Client: My target is the bacterial urease accessory protein UreE: MININERTWPTKKPAASLTLPFESRQKSRLRVMLDNGEEAGLFLPRGTLLRGGDCLLAEDGRVILVKAAAESTSTAYSSDPLLLMKACYHLGNRHIPVQIGENFVRYQHDHVLNDMIAAFGLKVKHELAPFEPESGAYHSHNHGGHHQSHSHDH

The starting nanobody is: QVQLVESGGGLVQPGGSLRLSCAASGFLFSNSTMNWVRQPPGKGLEWVSGIRQDPNDKTYADSVEGRFTIIRDNDKKMVYLQMTSLKTEDTAVYYCAKDYWANYDFETDEYKASSEGQGTQVTVSS

Predicted structure:
């Protein structure tokens, strides 16, 4: 099992790739499987968030390309910016990580949230897609911001 | 959808300077890593420079470091490449790319563009 200790600049061609969902890409210490089946350990600085296209430097000198895995998402579409703003406000108030696009907002699939967002007048589509939410207040807790659930997890 | 329009290329002599521009639309520009790539005559694409969301978070290929400067303007949704001390080997079609390495396939050595402009031709010749 190789160790991966740092991010590197994408100036060197990658020799392997690592495909991870958003939840895993925000962990600094994690046992992972490279896309070629090789086991590796992530030992990154605390608070590191990996985005698709980021590169990592492995102990063996290889550059590892991070890919954002397609995952179960809900994408809410509207051409009305006020509806998109309303969706972002209510999702953010619930501490839901949100990816913001020009004519859409995306969040992890949830039937209750889908019903709420559709009631505002947005078209909600359940799809497998890479999930790259906004960084910010939800960074440490994507369950609604109560430290009790985080600290309770022993 | 994603649109990237390059401009500013031309014919220059060795040692000359050019400034390339890229106008972007159709995506949340401030959240994307932007890149310049080039295609020399008869060769494949070559990555030149990249800049992340933080304008100070940028880097260059070894062949252009110290000579080229990448700049982004989030308000205008523009990326620039200031080129100085140009050499004949810099002759290429230059393309602006969104999230180049995220769309790169290392097994085939191919870049699958999410959008592709026409590029802008830079010719360095005496």
């Amino acid at each position: 099992m190789i160790n991966i200790n740092e991010r590197t600049w994408p100036t060197k061609k990658p020799a392997a790739s690592l495909t991870l969902p958003f939840e895993s890409r925000q962990k600094s210490r994690l046992r992972v499987m490279l896309d070629n089946g090789e086991e590796a350990g992530l030992f990154l600085p605390r608070g590191t968030l990996l985005r698709g296209g980021d590169c990592l430097l492995a102990e063996d000198g290889r550059v590892i390309l991070v890919k954002a895995a397609a995952e179960s998402t809900s994408t809410a579409y509207s051409s009305d910016p006020l509806l998109l703003m309303k969706a972002c406000y209510h999702l953010g108030n619930r501490h839901i990580p949100v990816q913001i696009g020009e004519n859409f907002v995306r969040y992890q699939h949830d039937h209750v949230l889908n019903d709420m967002i559709a009631a505002f007048g947005l078209k909600v589509k359940h799809e497998l897609a890479p999930f790259e939410p906004e960084s910010g207040a939800y960074h440490s807790h994507n369950h609604g911001g109560h430290h009790q659930s985080h600290s309770h997890d022993h | 959808q994603v649109q990237l329009v390059e401009s500013g290329g031309g014919l220059v002599q060795p040692g000359g300077s050019l400034r390339l521009s890229c106008a972007a639309s159709g995506f949340l520009f401030s959240n994307s890593t932007m890149n310049w790539v080039r295609q020399p005559p008869g060769k494949g694409l070559e990555w030149v420079s990249g800049i992340r969301q933080d304008p100070n978070d940028k880097t260059y290929a070894d062949s252009v470091e110290g000579r080229f400067t990448i700049i982004r303007d989030n308000d205008k949704k523009m990326v620039y490449l200031q080129m100085t001390s140009l050499k004949t080997e810099d002759t290429a079609v230059y393309y602006c790319a969104k999230d180049y390495w995220a769309n790169y396939d290392f097994e085939t050595d191919e870049y699958k563009a999410s959008s592709e402009g026409q590029g802008t031709q830079v010719t360095v010749s005496s």

Where do they meet?

Consultant: Numbering each chain sequentially, the site centres on the target's loop from Trp9 to Ala15 and strand residues Ala16 and Ser17, with Gly53, Leu65, Lys67 and Glu102 nearby. All structures and outcomes here are computed, not measured. Each mutant is built on and compared with the incumbent, the best design so far.

Client: What does Arg52Pro do to the binder?

Consultant: Arg52 rests on the target's Trp9, near the like-charged Arg7. The mutant is predicted to bind worse. It has no reliable pose, so contacts cannot explain why removing a possible repulsion fails to help.

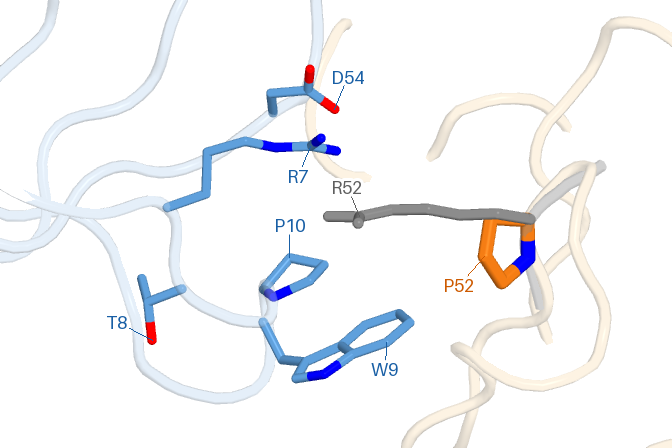
Arg52Pro overlaid on the earlier pose near target Arg7 and Trp9, with the old side chain gray, the new one orange and target residues blue. In every panel, a dashed line is a polar contact in that particular model; the description keeps to bonds found in a majority of the models.

Client: And Arg52Ile, Asp57Phe and Trp101Tyr?

Consultant: Arg52 touches target Trp9, and Asp57 grazes it. Trp101 lies against target Pro10, Lys13 and Pro14 and hydrogen-bonds to Pro10's backbone. The modelled interaction gets much weaker. No dependable pose emerges, and no single mutation can be blamed.

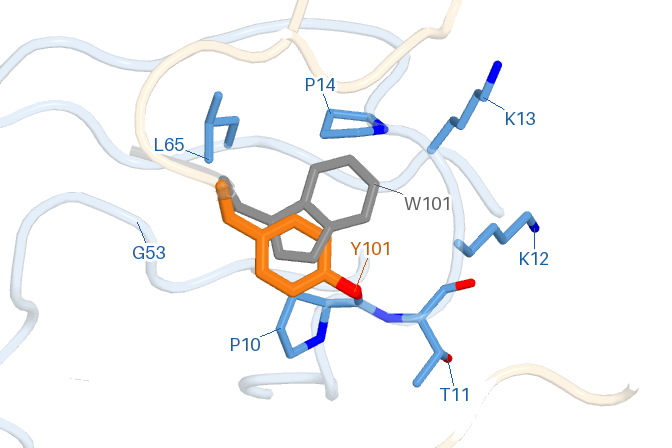
Trp101Tyr overlaid on the earlier pose near target Pro10, Lys13 and Pro14.

Client: What about Arg52Glu, Tyr104Glu and Asp109Tyr?

Consultant: On the target, Arg52 meets Trp9, Tyr104 meets Pro14, and Asp109 forms a salt bridge with Lys13. This set is predicted to impair binding severely. The pose is uncertain, though giving up a ring contact and a charge pair could contribute.

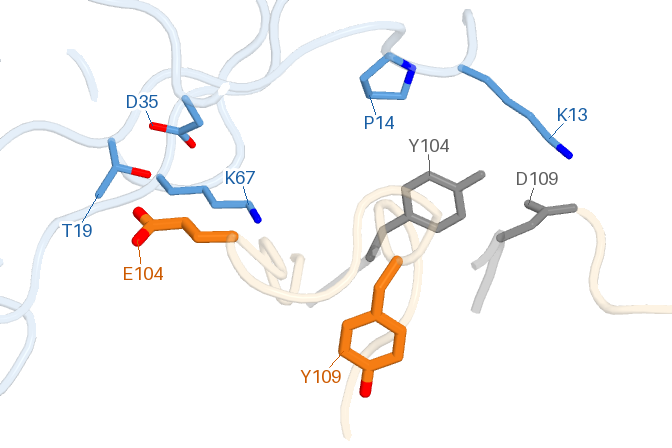
Asp109Tyr and Tyr104Glu overlaid on the earlier pose near target Lys13 and Pro14.

Client: Asn31Ser, Trp101Tyr and Phe106Leu?

Consultant: Asn31 hydrogen-bonds to target Glu134, Trp101 sits on the target loop, and Phe106 spans target Pro14 through Ser17. Predicted binding is about unchanged, so the start stays. Ser31 only grazes Glu134, and Leu106 lets go of Ala15. Tyr101 loses the backbone bond and Lys13 but reaches target Cys55 and Leu65, perhaps compensating.

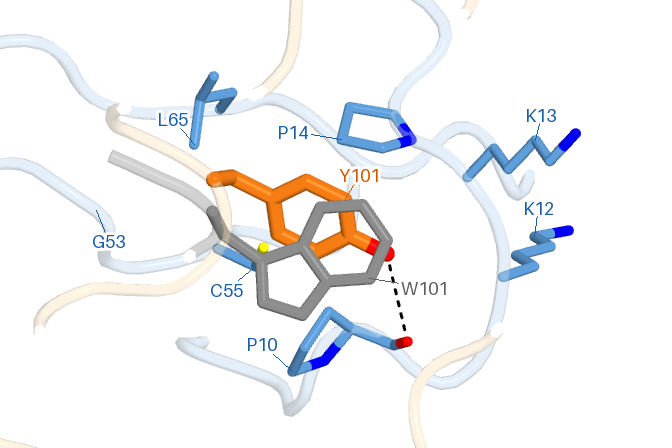
Trp101Tyr near target Pro10, Pro14, Cys55 and Leu65.

Client: How about Leu28Thr, Trp101Phe and Phe106Leu?

Consultant: Leu28 skims target Ile100 and Glu134, while both aromatics lie along the target loop. The modelled interaction gets weaker. Thr28 hydrogen-bonds to Ile100's backbone, and Leu106 keeps target Pro14, Ala16 and Ser17, but Phe101 touches only target Pro10 and Cys55. Its smaller ring, lacking a hydrogen-bond donor, may hold the loop less well.

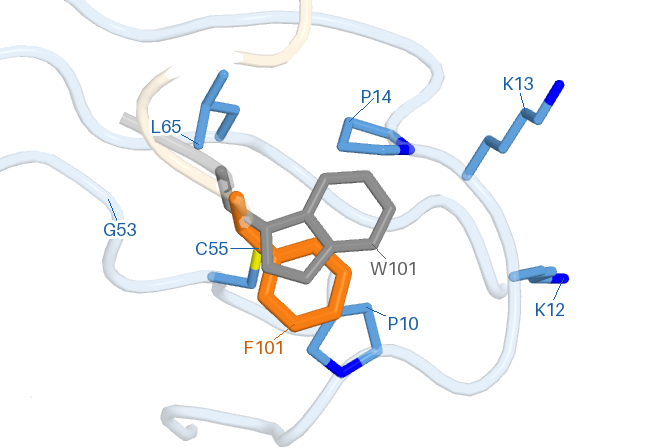
Trp101Phe near target Pro10, Pro14 and Cys55.

Client: And Arg52Leu, Lys58Leu and Thr59Leu?

Consultant: All three original residues touch target Trp9, Lys58 only faintly. The mutant is predicted to bind far worse and has no trustworthy pose. Simply surrounding that indole with hydrophobic residues seems insufficient.

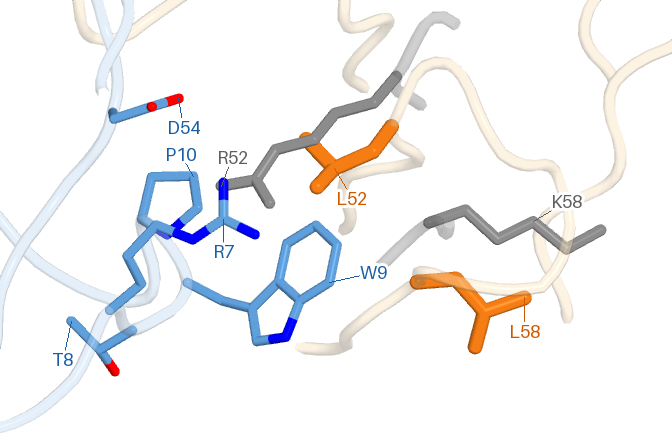
Arg52Leu and Lys58Leu near target Arg7, Trp9 and Asp54.

Client: What do Asn31Ser and Phe106Leu do as a pair?

Consultant: Again, Asn31 bonds to target Glu134 and Phe106 covers target Pro14 through Ser17. The pair is predicted to improve binding and gives the new incumbent. Ser31 has no stable contact, Leu106 meets target Lys13 and Ala16, and Trp101 trades Lys13 for target Gly53. The smaller leucine may let the binder settle differently, but neither mutation is isolated. Since the pair brings no gain alongside Trp101Tyr, tryptophan appears preferable there.

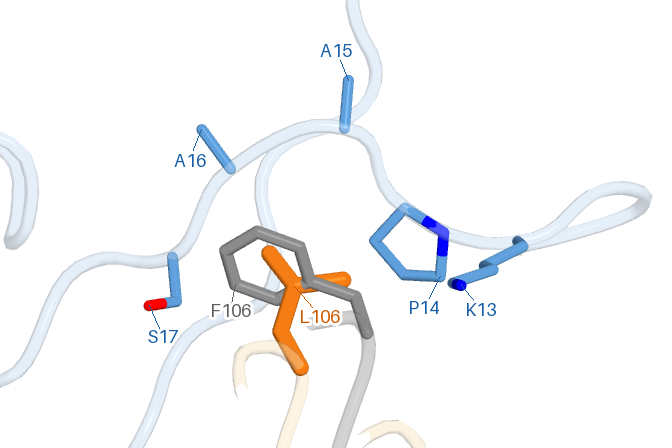
Phe106Leu near target Lys13, Pro14 and Ala16.

Client: What does Thr59His do?

Consultant: Thr59 leans on target Trp9. The modelled interaction holds about level, so the mutation is not kept. His59 also touches Trp9. Hydrogen bonds return from Ser31 to target Glu134 and from Trp101 to target Pro10, which binder Tyr100 now touches too. Asp57 loses a hydrogen bond to Trp9, and Trp101 leaves target Gly53, so gains and losses may cancel.

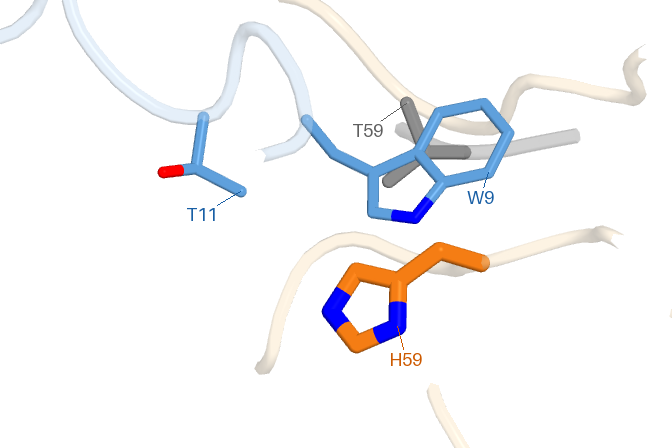
Thr59His near target Trp9 and Thr11.

Client: And Thr33Ile, Arg52Pro and Thr59His together?

Consultant: Thr33 grazes target Trp9, while Arg52 and Thr59 rest against it. Arg52 also pairs with target Asp54. This mutant is predicted to bind better and becomes the incumbent. Ile33, Pro52 and His59 all contact Trp9, plausibly forming a fitted pocket for its indole. Asp105 gains a salt bridge to target Lys67 and Leu106 reaches target Pro14, though Asp57's hydrogen bond to Trp9 goes. Neither Arg52Pro nor Thr59His helps in its earlier single mutant, so context seems to matter.

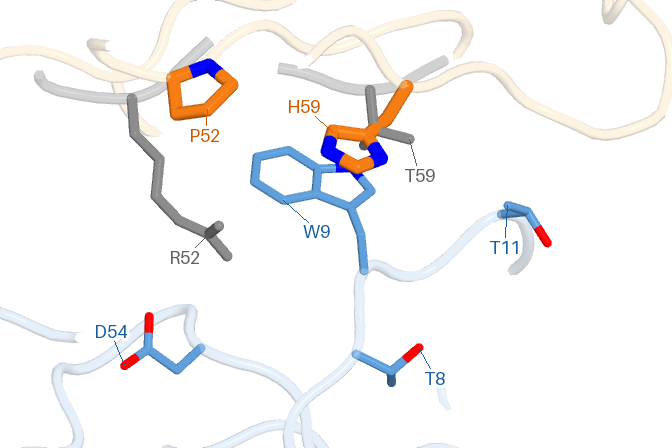
Arg52Pro and Thr59His near target Trp9, Thr11 and Asp54.

Client: What about Pro55Gly?

Consultant: Pro55 has no lasting contact with the target. The modelled interaction gets stronger, and the mutation carries forward. Gly55 has no lasting contact either, but target Trp9 now meets binder Asp57 instead of Trp47. Glycine's flexible backbone may let this binder loop adjust.

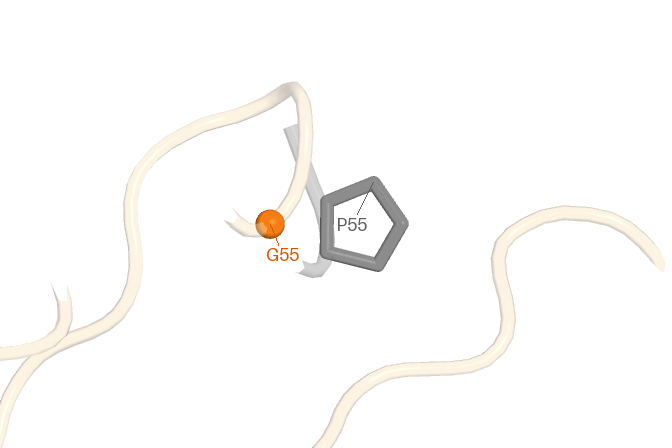
Pro55Gly, with no target residue close enough to draw.

Client: And His59Thr?

Consultant: His59 lies against target Trp9 and Pro10. Reverting it is predicted to impair binding greatly, leaving no reliable pose. Although threonine and histidine are about equivalent earlier, the remodelled pocket seems to depend on the ring.

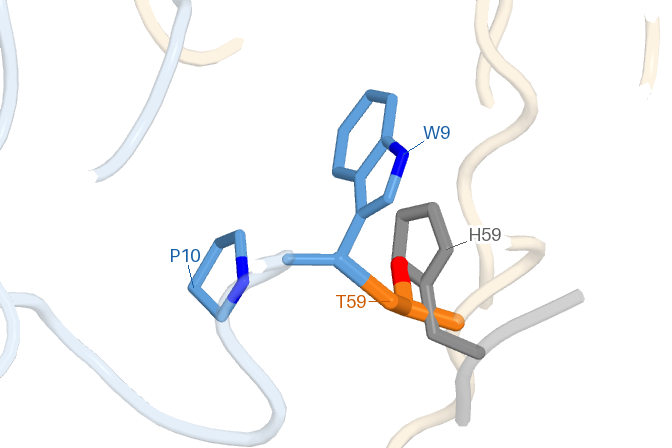
His59Thr near target Trp9 and Pro10.

Client: Trp101Val?

Consultant: Trp101 covers target Pro10, Lys13, Pro14 and Gly53. The mutant is predicted to bind much worse. Its placement is uncertain, but valine is probably too small to span that surface.

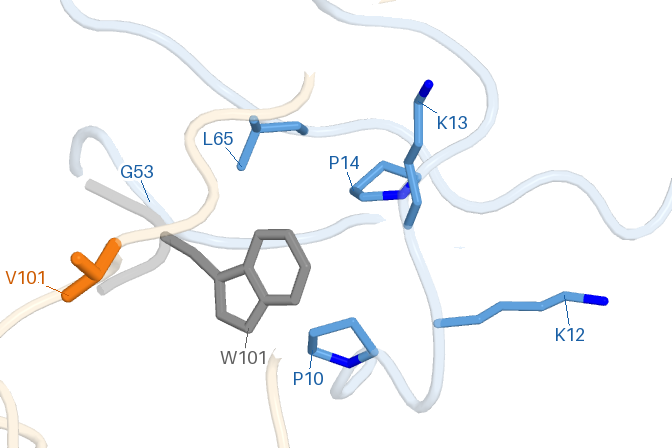
Trp101Val overlaid on the earlier pose near target Pro10, Pro14 and Gly53.

Client: How do Trp101Phe and Leu106Val fare?

Consultant: Trp101 covers that same patch, and Leu106 touches target Ala16. The modelled interaction gets far weaker. Phe101 keeps only the two prolines, while Val106 retains Ala16. The binder shifts, bringing Tyr104 onto target Pro14 and Leu65 but separating Asp57 from target Trp9 and Asp105 from target Lys67. Smaller side chains may seat it less well, though their shares cannot be separated.

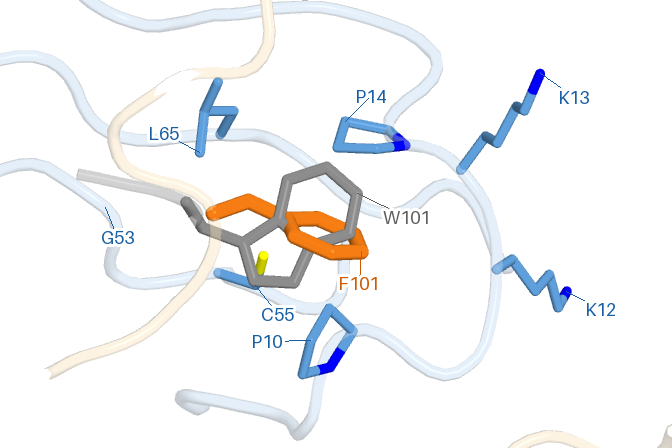
Trp101Phe near target Pro10, Lys13, Pro14 and Gly53.

Client: And Phe27Asn with Tyr104Arg?

Consultant: Phe27 has no persistent contact, and Tyr104 only brushes target Lys13 and Leu65. Together the mutations are predicted to impair binding sharply, with no credible pose. Arginine might repel Lys13, or losing Phe27 might unsettle the binder's own loop.

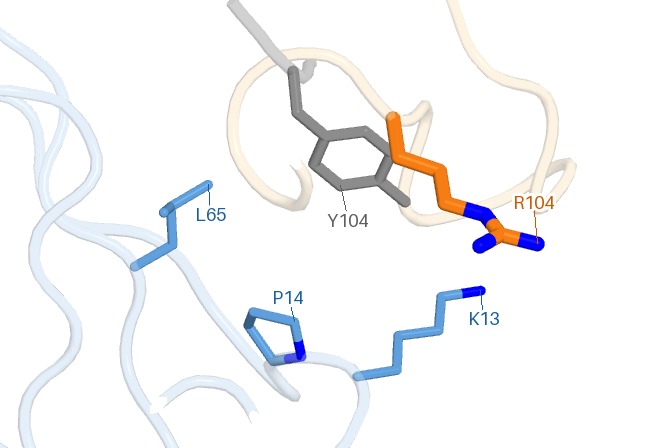
Tyr104Arg near target Lys13, Pro14 and Leu65.

Client: What does Asp109Gln do?

Consultant: Asp109 now only skims target Lys13. The mutant is predicted to bind far worse. Gln109 makes no stable contact, and the binder moves: Phe27's backbone bonds to target Glu102 and Leu28 meets target Ile100, but Asp105 loses target Lys67. Negative charge near these lysines may orient the binder even with little direct contact.

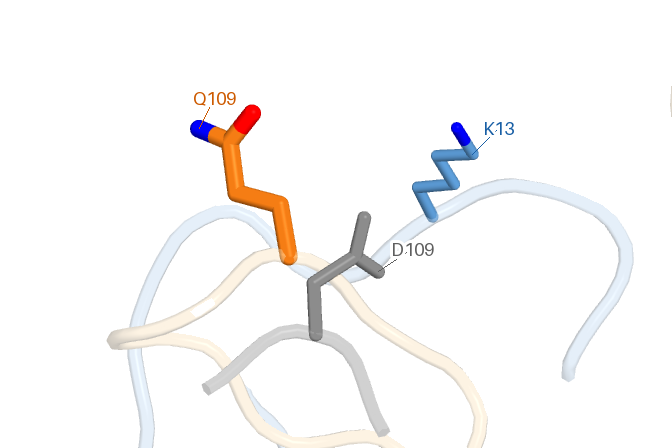
Asp109Gln near target Lys13.

Client: Phe27Lys, Gln53Tyr and Trp101Gln?

Consultant: Binder Phe27 and Gln53 lack steady contacts, whereas Trp101 spans the target loop and Gly53. The modelled interaction gets much weaker, and the pose is unresolved. Losing the indole is a plausible cause, though the other mutations may contribute.

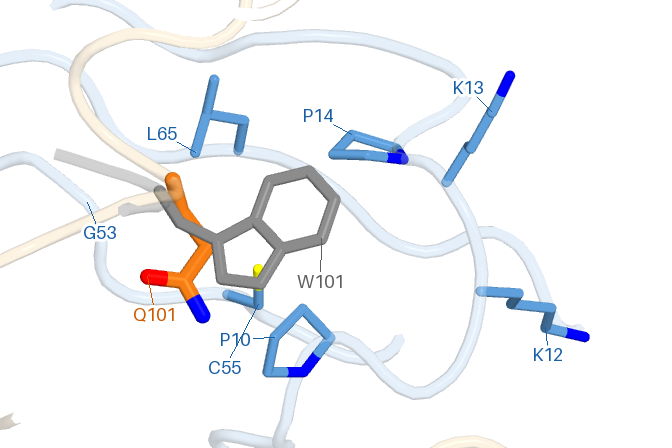
Trp101Gln near target Pro10, Lys13, Pro14 and Gly53.

Client: And His59Val?

Consultant: His59 contacts target Trp9 and Pro10. This mutant is predicted to bind much worse, with no dependable pose. As with threonine, a short branched side chain probably cannot replace the flat ring in this pocket.

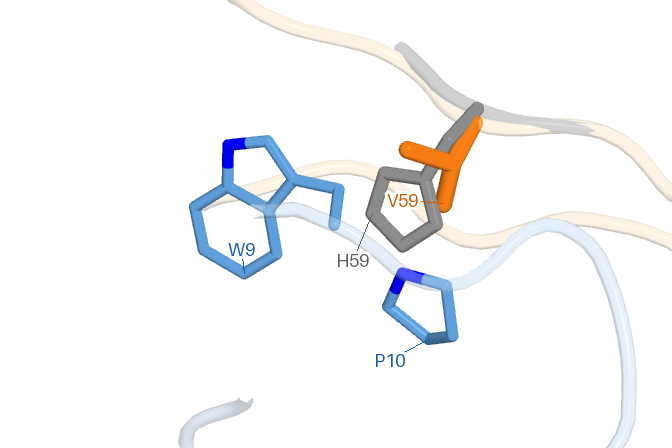
His59Val overlaid on the earlier pose near target Trp9 and Pro10.

Client: Which design comes out best?

Consultant: The one carrying Asn31Ser, Thr33Ile, Arg52Pro, Pro55Gly, Thr59His and Phe106Leu. It is predicted to bind far better than the start, with a confidently modelled interface: QVQLVESGGGLVQPGGSLRLSCAASGFLFSSSIMNWVRQPPGKGLEWVSGIPQDGNDKHYADSVEGRFTIIRDNDKKMVYLQMTSLKTEDTAVYYCAKDYWANYDLETDEYKASSEGQGTQVTVSS

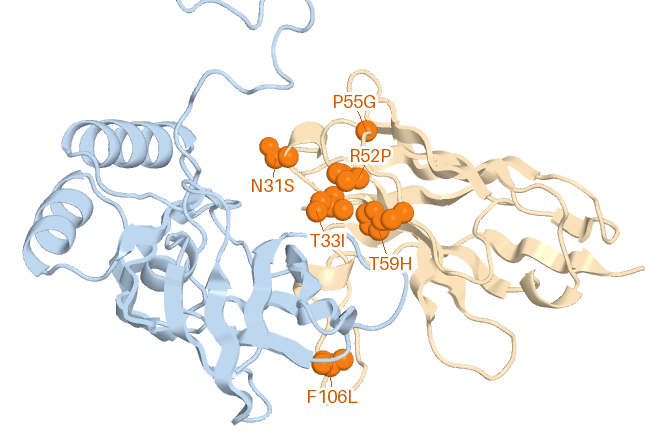
The final complex, with the target pale blue, the binder pale orange and side chains that differ from the start as orange spheres.

Client: So what does this target want from a binder?

Consultant: The predictions favor a shaped pocket for target Trp9, made of binder Ile33, Pro52, Asp57 and His59, with flexible Gly55 nearby and Trp47 against target Pro10 and Thr11. They favor the broad indole of Trp101 across target Pro10, Lys13, Pro14 and Gly53, and Leu106 against target Ala16, although its benefit is seen only together with Ser31. Acidic residues appear to suit the target's lysines, with Asp105 pairing with Lys67 and Asp109 near Lys13.

They argue against shrinking Trp101, putting short branched residues at binder position 59 once the pocket exists, or neutralizing Asp109. Charged residues at binder position 104 also look risky, though they appear only in combinations. Judge the pocket's residues as a set, because a mutation predicted to impair binding alone can belong to a favorable combination.